Engineer: The target is a BON domain-containing protein from Dyadobacter: MTTCIPDLAITEQISSILHRDVRIPEQDIHMSVHDGWVLLEGHVDFEADRQLVQTRIENVAGVCRITNNLTYPRQTSI

The starting minibinder is: PIESAKQLGNVYVAKFASEDGKPPFWLAAADDEGKGVWATLGATPEDVLEKMREYAREKDPERAERIIAKLRELLS

Predicted complex (target, then binder):
């Protein structure tokens, strides 16, 4: 049974969850929420942060789809 | 947890309380009339306003200035 949760409520819950990760507010993260579809945009410091954000929000009630467009500085490998 | 929240029309601002030595932070959001909610996070009121200004202008330049004006009022 699909629960209709307002976009703003989803946005607030995601923000609360991300608050608990030390580095998230200091990074440039934007979100758009429409009918359970979350679009993440902006940039984070590391690839692991990009993955962490998605992992933390995928279980939020009302989130049905995530498009993760967060970017991070490219590491130059030797 | 949300420490305080304010709303003016379609624009919403919330301050999240300090927890475990982490500073409080700010959420700025706008309901873009059938396109969903746009939001950003910032460390200070000035930071979140600047980020939302850029994001709103990129997403909907026609309505961005209205959203920014409401946000500025809520943060003042």
């Amino acid at each position: 049974m699909t629960t209709c949760i307002p976009d703003l409520a989803i946005t607030e819950q995601i923000s609360s969850i991300l608050h608990r990760d030390v580095r998230i507010p200091e990074q440039d993260i934007h979100m758009s929420v429409h009918d359970g579809w979350v679009l993440l945009e902006g940039h984070v410091d590391f690839e692991a942060d990009r993955q962490l954000v998605q992992t933390r929000i995928e279980n939020v009630a009302g989130v049905c789809r995530i498009t993760n467009n967060l970017t991070y500085p490219r590491q130059t490998s030797i | 947890p949300i420490e305080s929240a304010k709303q003016l029309g379609n624009v919403y601002v919330a301050k999240f309380a300090s927890e475990d030595g982490k500073p409080p932070f700010w959420l700025a959001a706008a309901d873009d009339e059938g396109k969903g909610v746009w939001a950003t996070l910032g460390a200070t009121p000035e930071d979140v306003l600047e980020k939302m200004r850029e994001y709103a202008r990129e997403k909907d330049p026609e309505r961005a200035e209205r959203i920014i004006a409401k946000l500025r009022e809520l943060l003042s």

Where do they meet?

Analyst: The binder's fourth strand pairs with a target strand, V37 and A39 making backbone hydrogen bonds to target V33 and M31. Binder Y12, F16, F25 and L27 cover the neighboring target helix, from L8 to H19. All structures and outcomes here are computed, with no experiment behind them. Each round changes the parent sequence, the best binder so far.

Engineer: Could F16->Y give a tighter hold?

Analyst: No, the predicted hold stays similar, so the parent sequence stands. Tyrosine keeps the packing against target S15 and S16, reaches H19 and hydrogen-bonds to E12's backbone, without evident benefit.

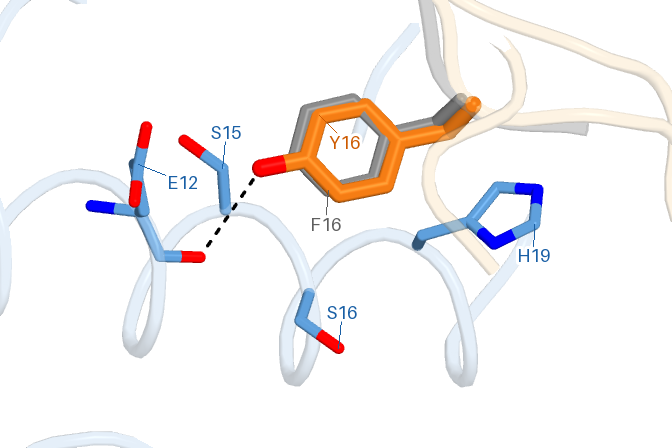
F16->Y beside target E12, S15, S16 and H19, with the old side chain gray, the new orange and target residues blue. In every panel, a dashed line is a polar contact in that particular model; only those that persist from model to model count as bonds in the text.

Engineer: Would G36->L + L41->A bind better or worse?

Analyst: Far worse, by prediction, with no reliable placement. Leucine may crowd the paired strand where glycine grazed target D7, V33 and H34, while alanine may forfeit L41's packing against target I24 and M31.

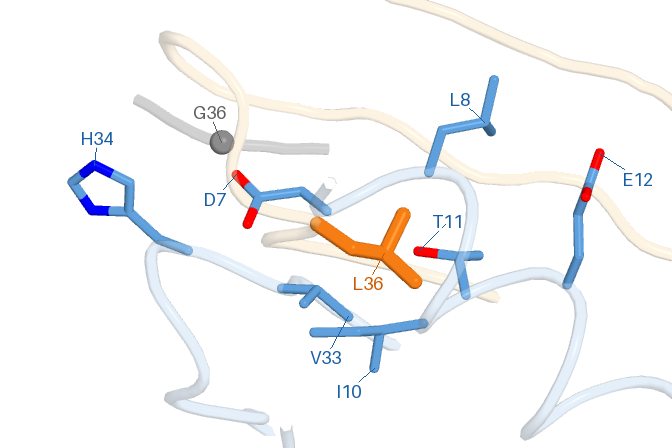
G36->L overlaid on the parent pose, with target D7, L8, I10, T11, E12, V33 and H34.

Engineer: Is Y12->H + F16->Q neutral?

Analyst: No, it is predicted to be highly detrimental, leaving the docking uncertain. The original rings cover target L8, E12, S15 and S16, and smaller polar replacements probably cover that helix poorly.

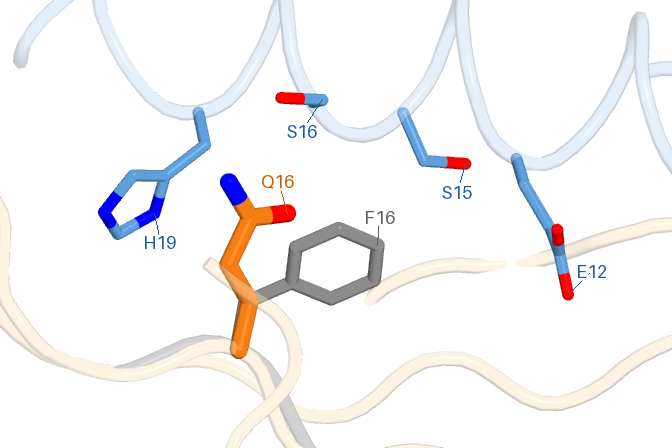
F16->Q overlaid on the parent pose, with target E12, S15, S16 and H19.

Engineer: Is the effect of F16->D + K59->A positive, negative or null?

Analyst: Strongly negative for predicted affinity, and no trustworthy complex emerges. Aspartate replaces a packing ring with a charge that may repel target E12, and alanine cannot keep the salt bridge to target E41.

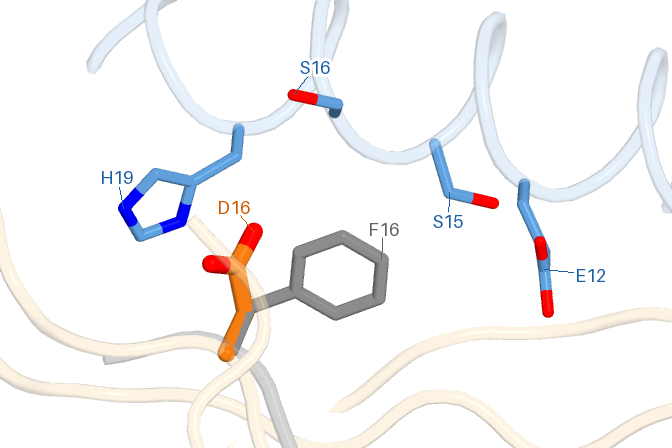
F16->D overlaid on the parent pose, with target E12, S15, S16 and H19.

Engineer: What happens with D31->I + K35->L + A43->L?

Analyst: Predicted binding increases, and this becomes the parent sequence. L43 rests against target P25 and E26, where alanine only brushed P25. I31 grazes target L8, and L35 target V33 and H34. The added nonpolar packing plausibly helps, though no change is isolated.

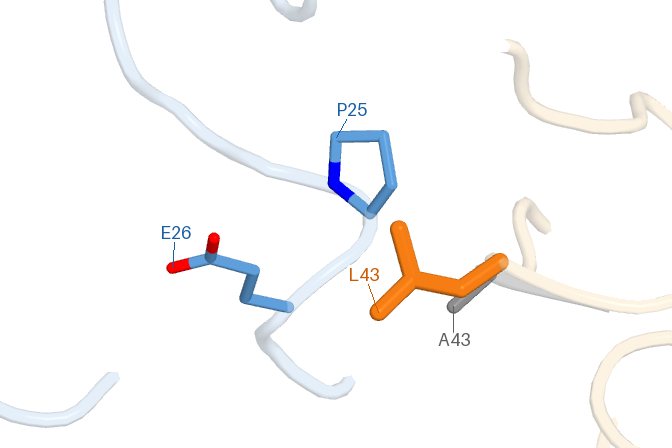
A43->L beside target P25 and E26.

Engineer: Does L35->M + L41->F + L43->Y make the binder less effective?

Analyst: Yes, less effective in the model. Position 41 trades target I24 for S15, E26, I29 and M31, position 43 leaves target P25 and E26 for Q27, and M35 stays peripheral. Several binder loop hydrogen bonds also shift, so the rings may disturb the fit.

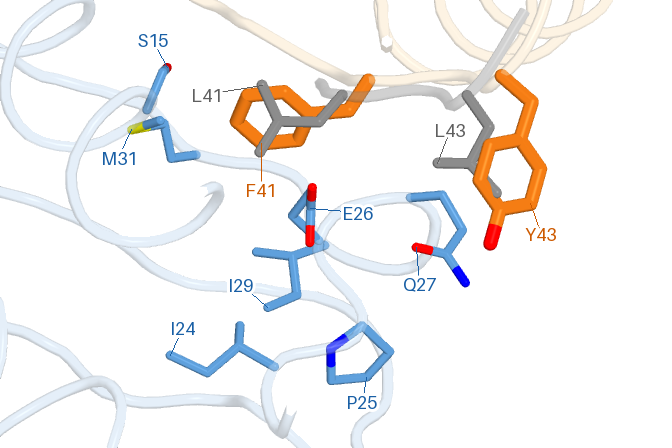
L41->F + L43->Y beside target S15, I24, P25, E26, Q27, I29 and M31.

Engineer: Could P1->S + Y55->F tighten the hold?

Analyst: Yes, a tighter hold is predicted, and both carry forward. F55 stays against target H30, giving up tyrosine's contact with M31 and hydrogen bonds to S32 and E41. Perhaps those bonds never repay the hydroxyl's cost of shedding water. Position 1 makes no lasting contact, but its contribution cannot be excluded.

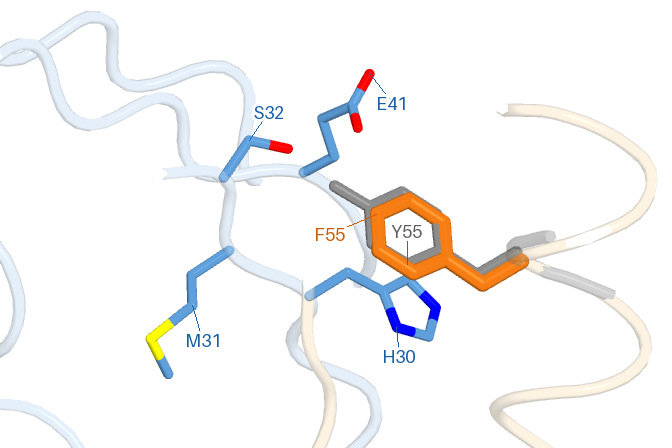
Y55->F beside target H30, M31, S32 and E41.

Engineer: Would L27->F + K59->R bind better or worse?

Analyst: Far worse, as computed. F27 adds target L8 and S15 to leucine's T11 and E12, and R59 keeps the hydrogen bond to target S32. Binder I2 and F25 lose some packing, so the added bulk may unseat other residues.

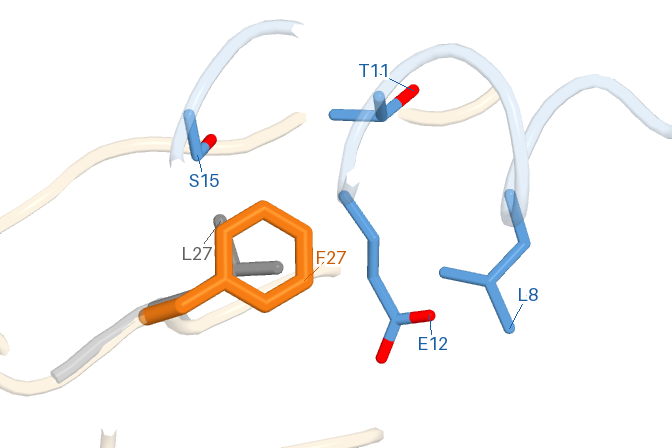
L27->F beside target L8, T11, E12 and S15.

Engineer: Is F25->L neutral?

Analyst: No, it is predicted to be beneficial, and joins the parent sequence. Leucine keeps the ring's contacts with target S15, H19 and P25, while binder L41 exchanges target I24 for L18. The smaller side chain may let the surfaces settle together.

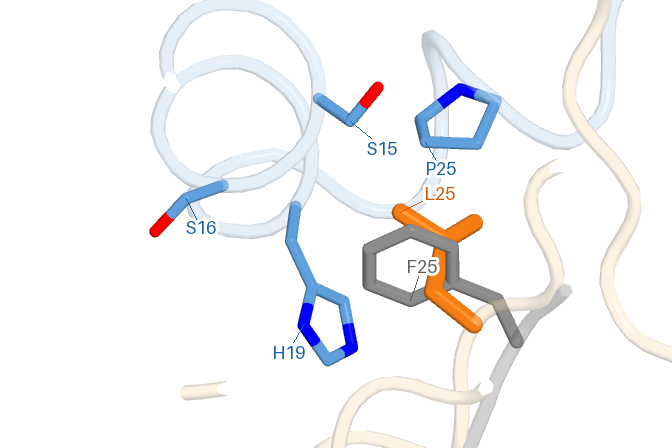
F25->L beside target S15, S16, H19 and P25.

Engineer: What is the effect of F16->Y + L35->A + F55->P?

Analyst: Negative for predicted affinity. Y16 adds hydrogen bonds to target E12 and A35 remains marginal, but P55 loses target H30. Proline tends to disrupt helices, making it the likeliest cause, especially as F16->Y alone is neutral in an earlier round.

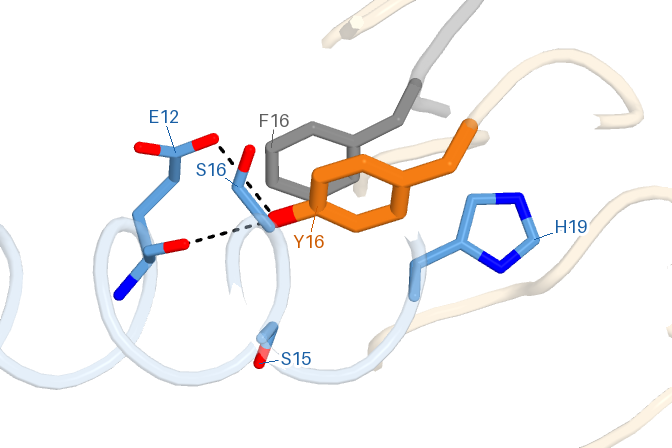
F16->Y beside target E12, S15, S16 and H19.

Engineer: What happens with Q7->R?

Analyst: Predicted binding stays put, and the change is not kept. Neither side chain steadily touches the target from the binder's first strand.

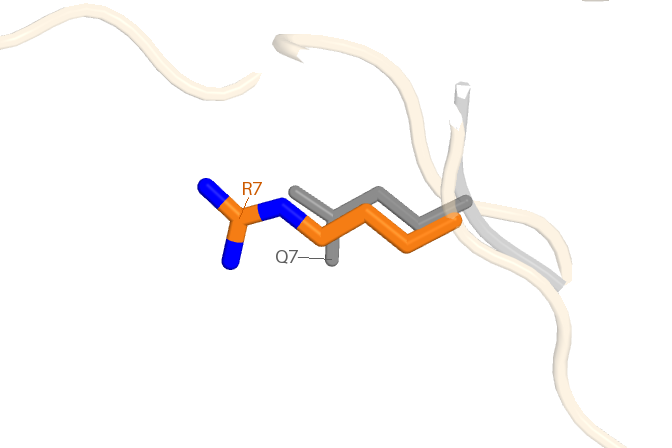
Q7->R, with no target residue near enough to draw.

Engineer: Does V37->A + A39->G + K51->Q make the binder less effective?

Analyst: Yes, by prediction. Strand pairing survives, but A37 loses target T11, and Q51 bonds to target H30 instead of the P25 and Q27 backbones. Glycine may also loosen the strand.

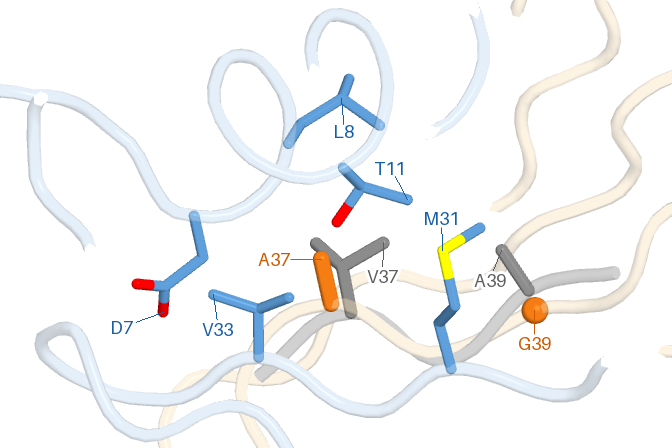
V37->A + A39->G beside target D7, L8, T11, M31 and V33.

Engineer: Could V37->I give a tighter hold?

Analyst: No, the predicted hold is far looser. Isoleucine keeps valine's contacts with target D7, L8, T11 and V33, while binder K59 loses its bond to target S32. The contacts do not explain so large a drop.

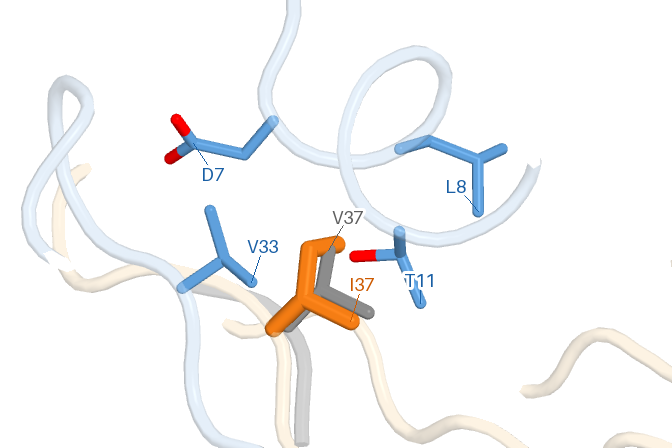
V37->I beside target D7, L8, T11 and V33.

Engineer: Would L25->T bind better or worse?

Analyst: Worse, in the model. Threonine retains target H19 and P25 but loses S15, suggesting it is too short or too polar here.

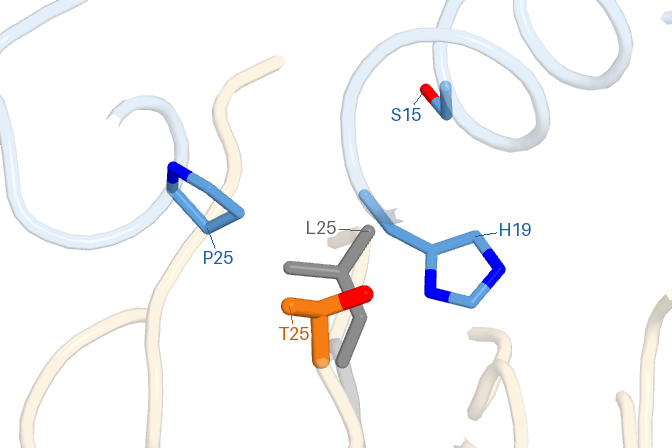
L25->T beside target S15, H19 and P25.

Engineer: Is S18->P + L25->V + W38->H neutral?

Analyst: No, it is computed to be severely detrimental, with no dependable binding arrangement. Valine shortens the side chain facing target S15, histidine shrinks the ring against target S32, and proline may distort a loop at a position without steady target contact. Any could contribute.

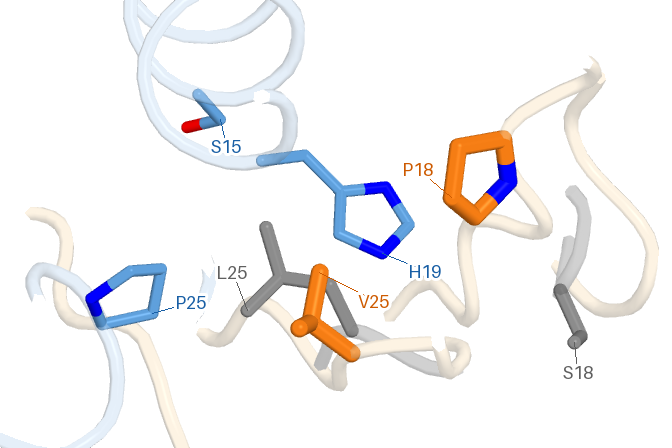
L25->V + S18->P overlaid on the parent pose, with target S15, H19 and P25.

Engineer: Is K22->W + A39->V + K51->Y positive, negative or null?

Analyst: Strongly negative for predicted binding, and the binder's position becomes uncertain. In the parent, K22 lies against target R20 and V22, and K51 bonds to the target backbone. Bulky rings may suit neither role, and valine may crowd the pairing with target M31.

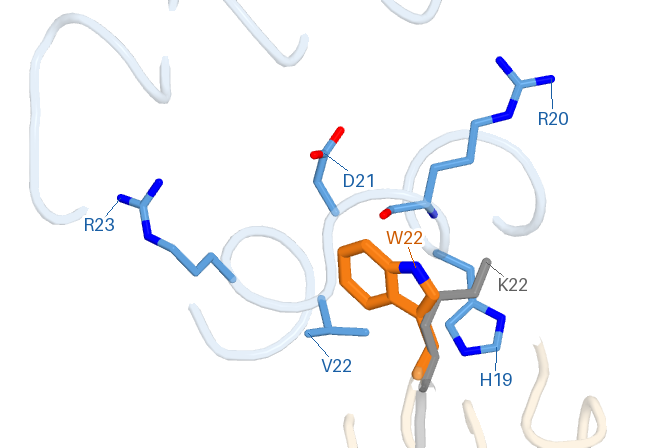
K22->W overlaid on the parent pose, with target H19, R20, D21, V22 and R23.

Engineer: What happens with L25->V + L35->K?

Analyst: Predicted binding decreases. K35 loses a faint contact with target V33, and V25, like threonine, keeps target H19 and P25 but misses S15. That suggests reach matters at position 25, although valine is never tried alone.

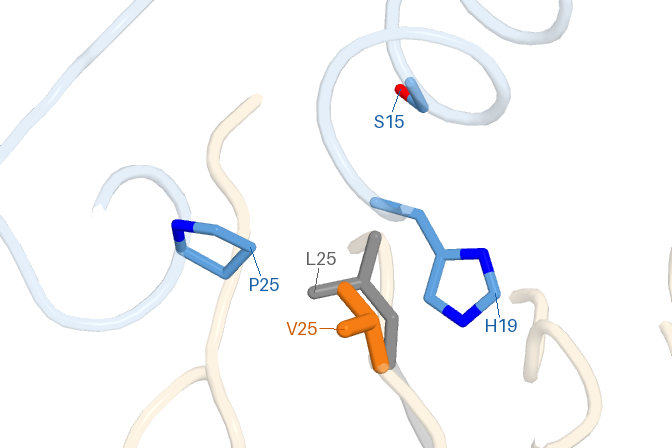
L25->V beside target S15, H19 and P25.

Engineer: Which design is best overall?

Analyst: The one carrying P1->S + F25->L + D31->I + K35->L + A43->L + Y55->F, with a confidently modelled interface and far better predicted binding than the start: SIESAKQLGNVYVAKFASEDGKPPLWLAAAIDEGLGVWATLGLTPEDVLEKMREFAREKDPERAERIIAKLRELLS

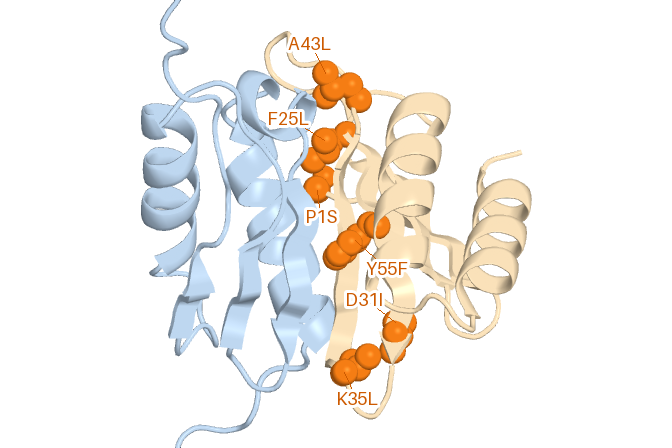
The final complex, with the target pale blue, the binder pale orange and side chains differing from the start as orange spheres.

Engineer: What does this target want from a binder?

Analyst: The predictions favor a strand paired with target M31 and V33, with valine at binder position 37 and alanine at 39. Over the target helix, they favor aromatic rings at binder 12 and 16 and leucines at 25 and 27. Leucines at 41 and 43 cover the region around target P25, phenylalanine at 55 meets target H30, and lysines at 22, 51 and 59 engage target R20, Q27 and E41.

They disfavor isoleucine at 37 and short, branched side chains at 25. Judging only from combined changes, they also argue against small polar residues at 16, added bulk at 22, 27, 36, 39, 41, 43 or 51, and proline at 55. Fit appears to matter more than extra contacts.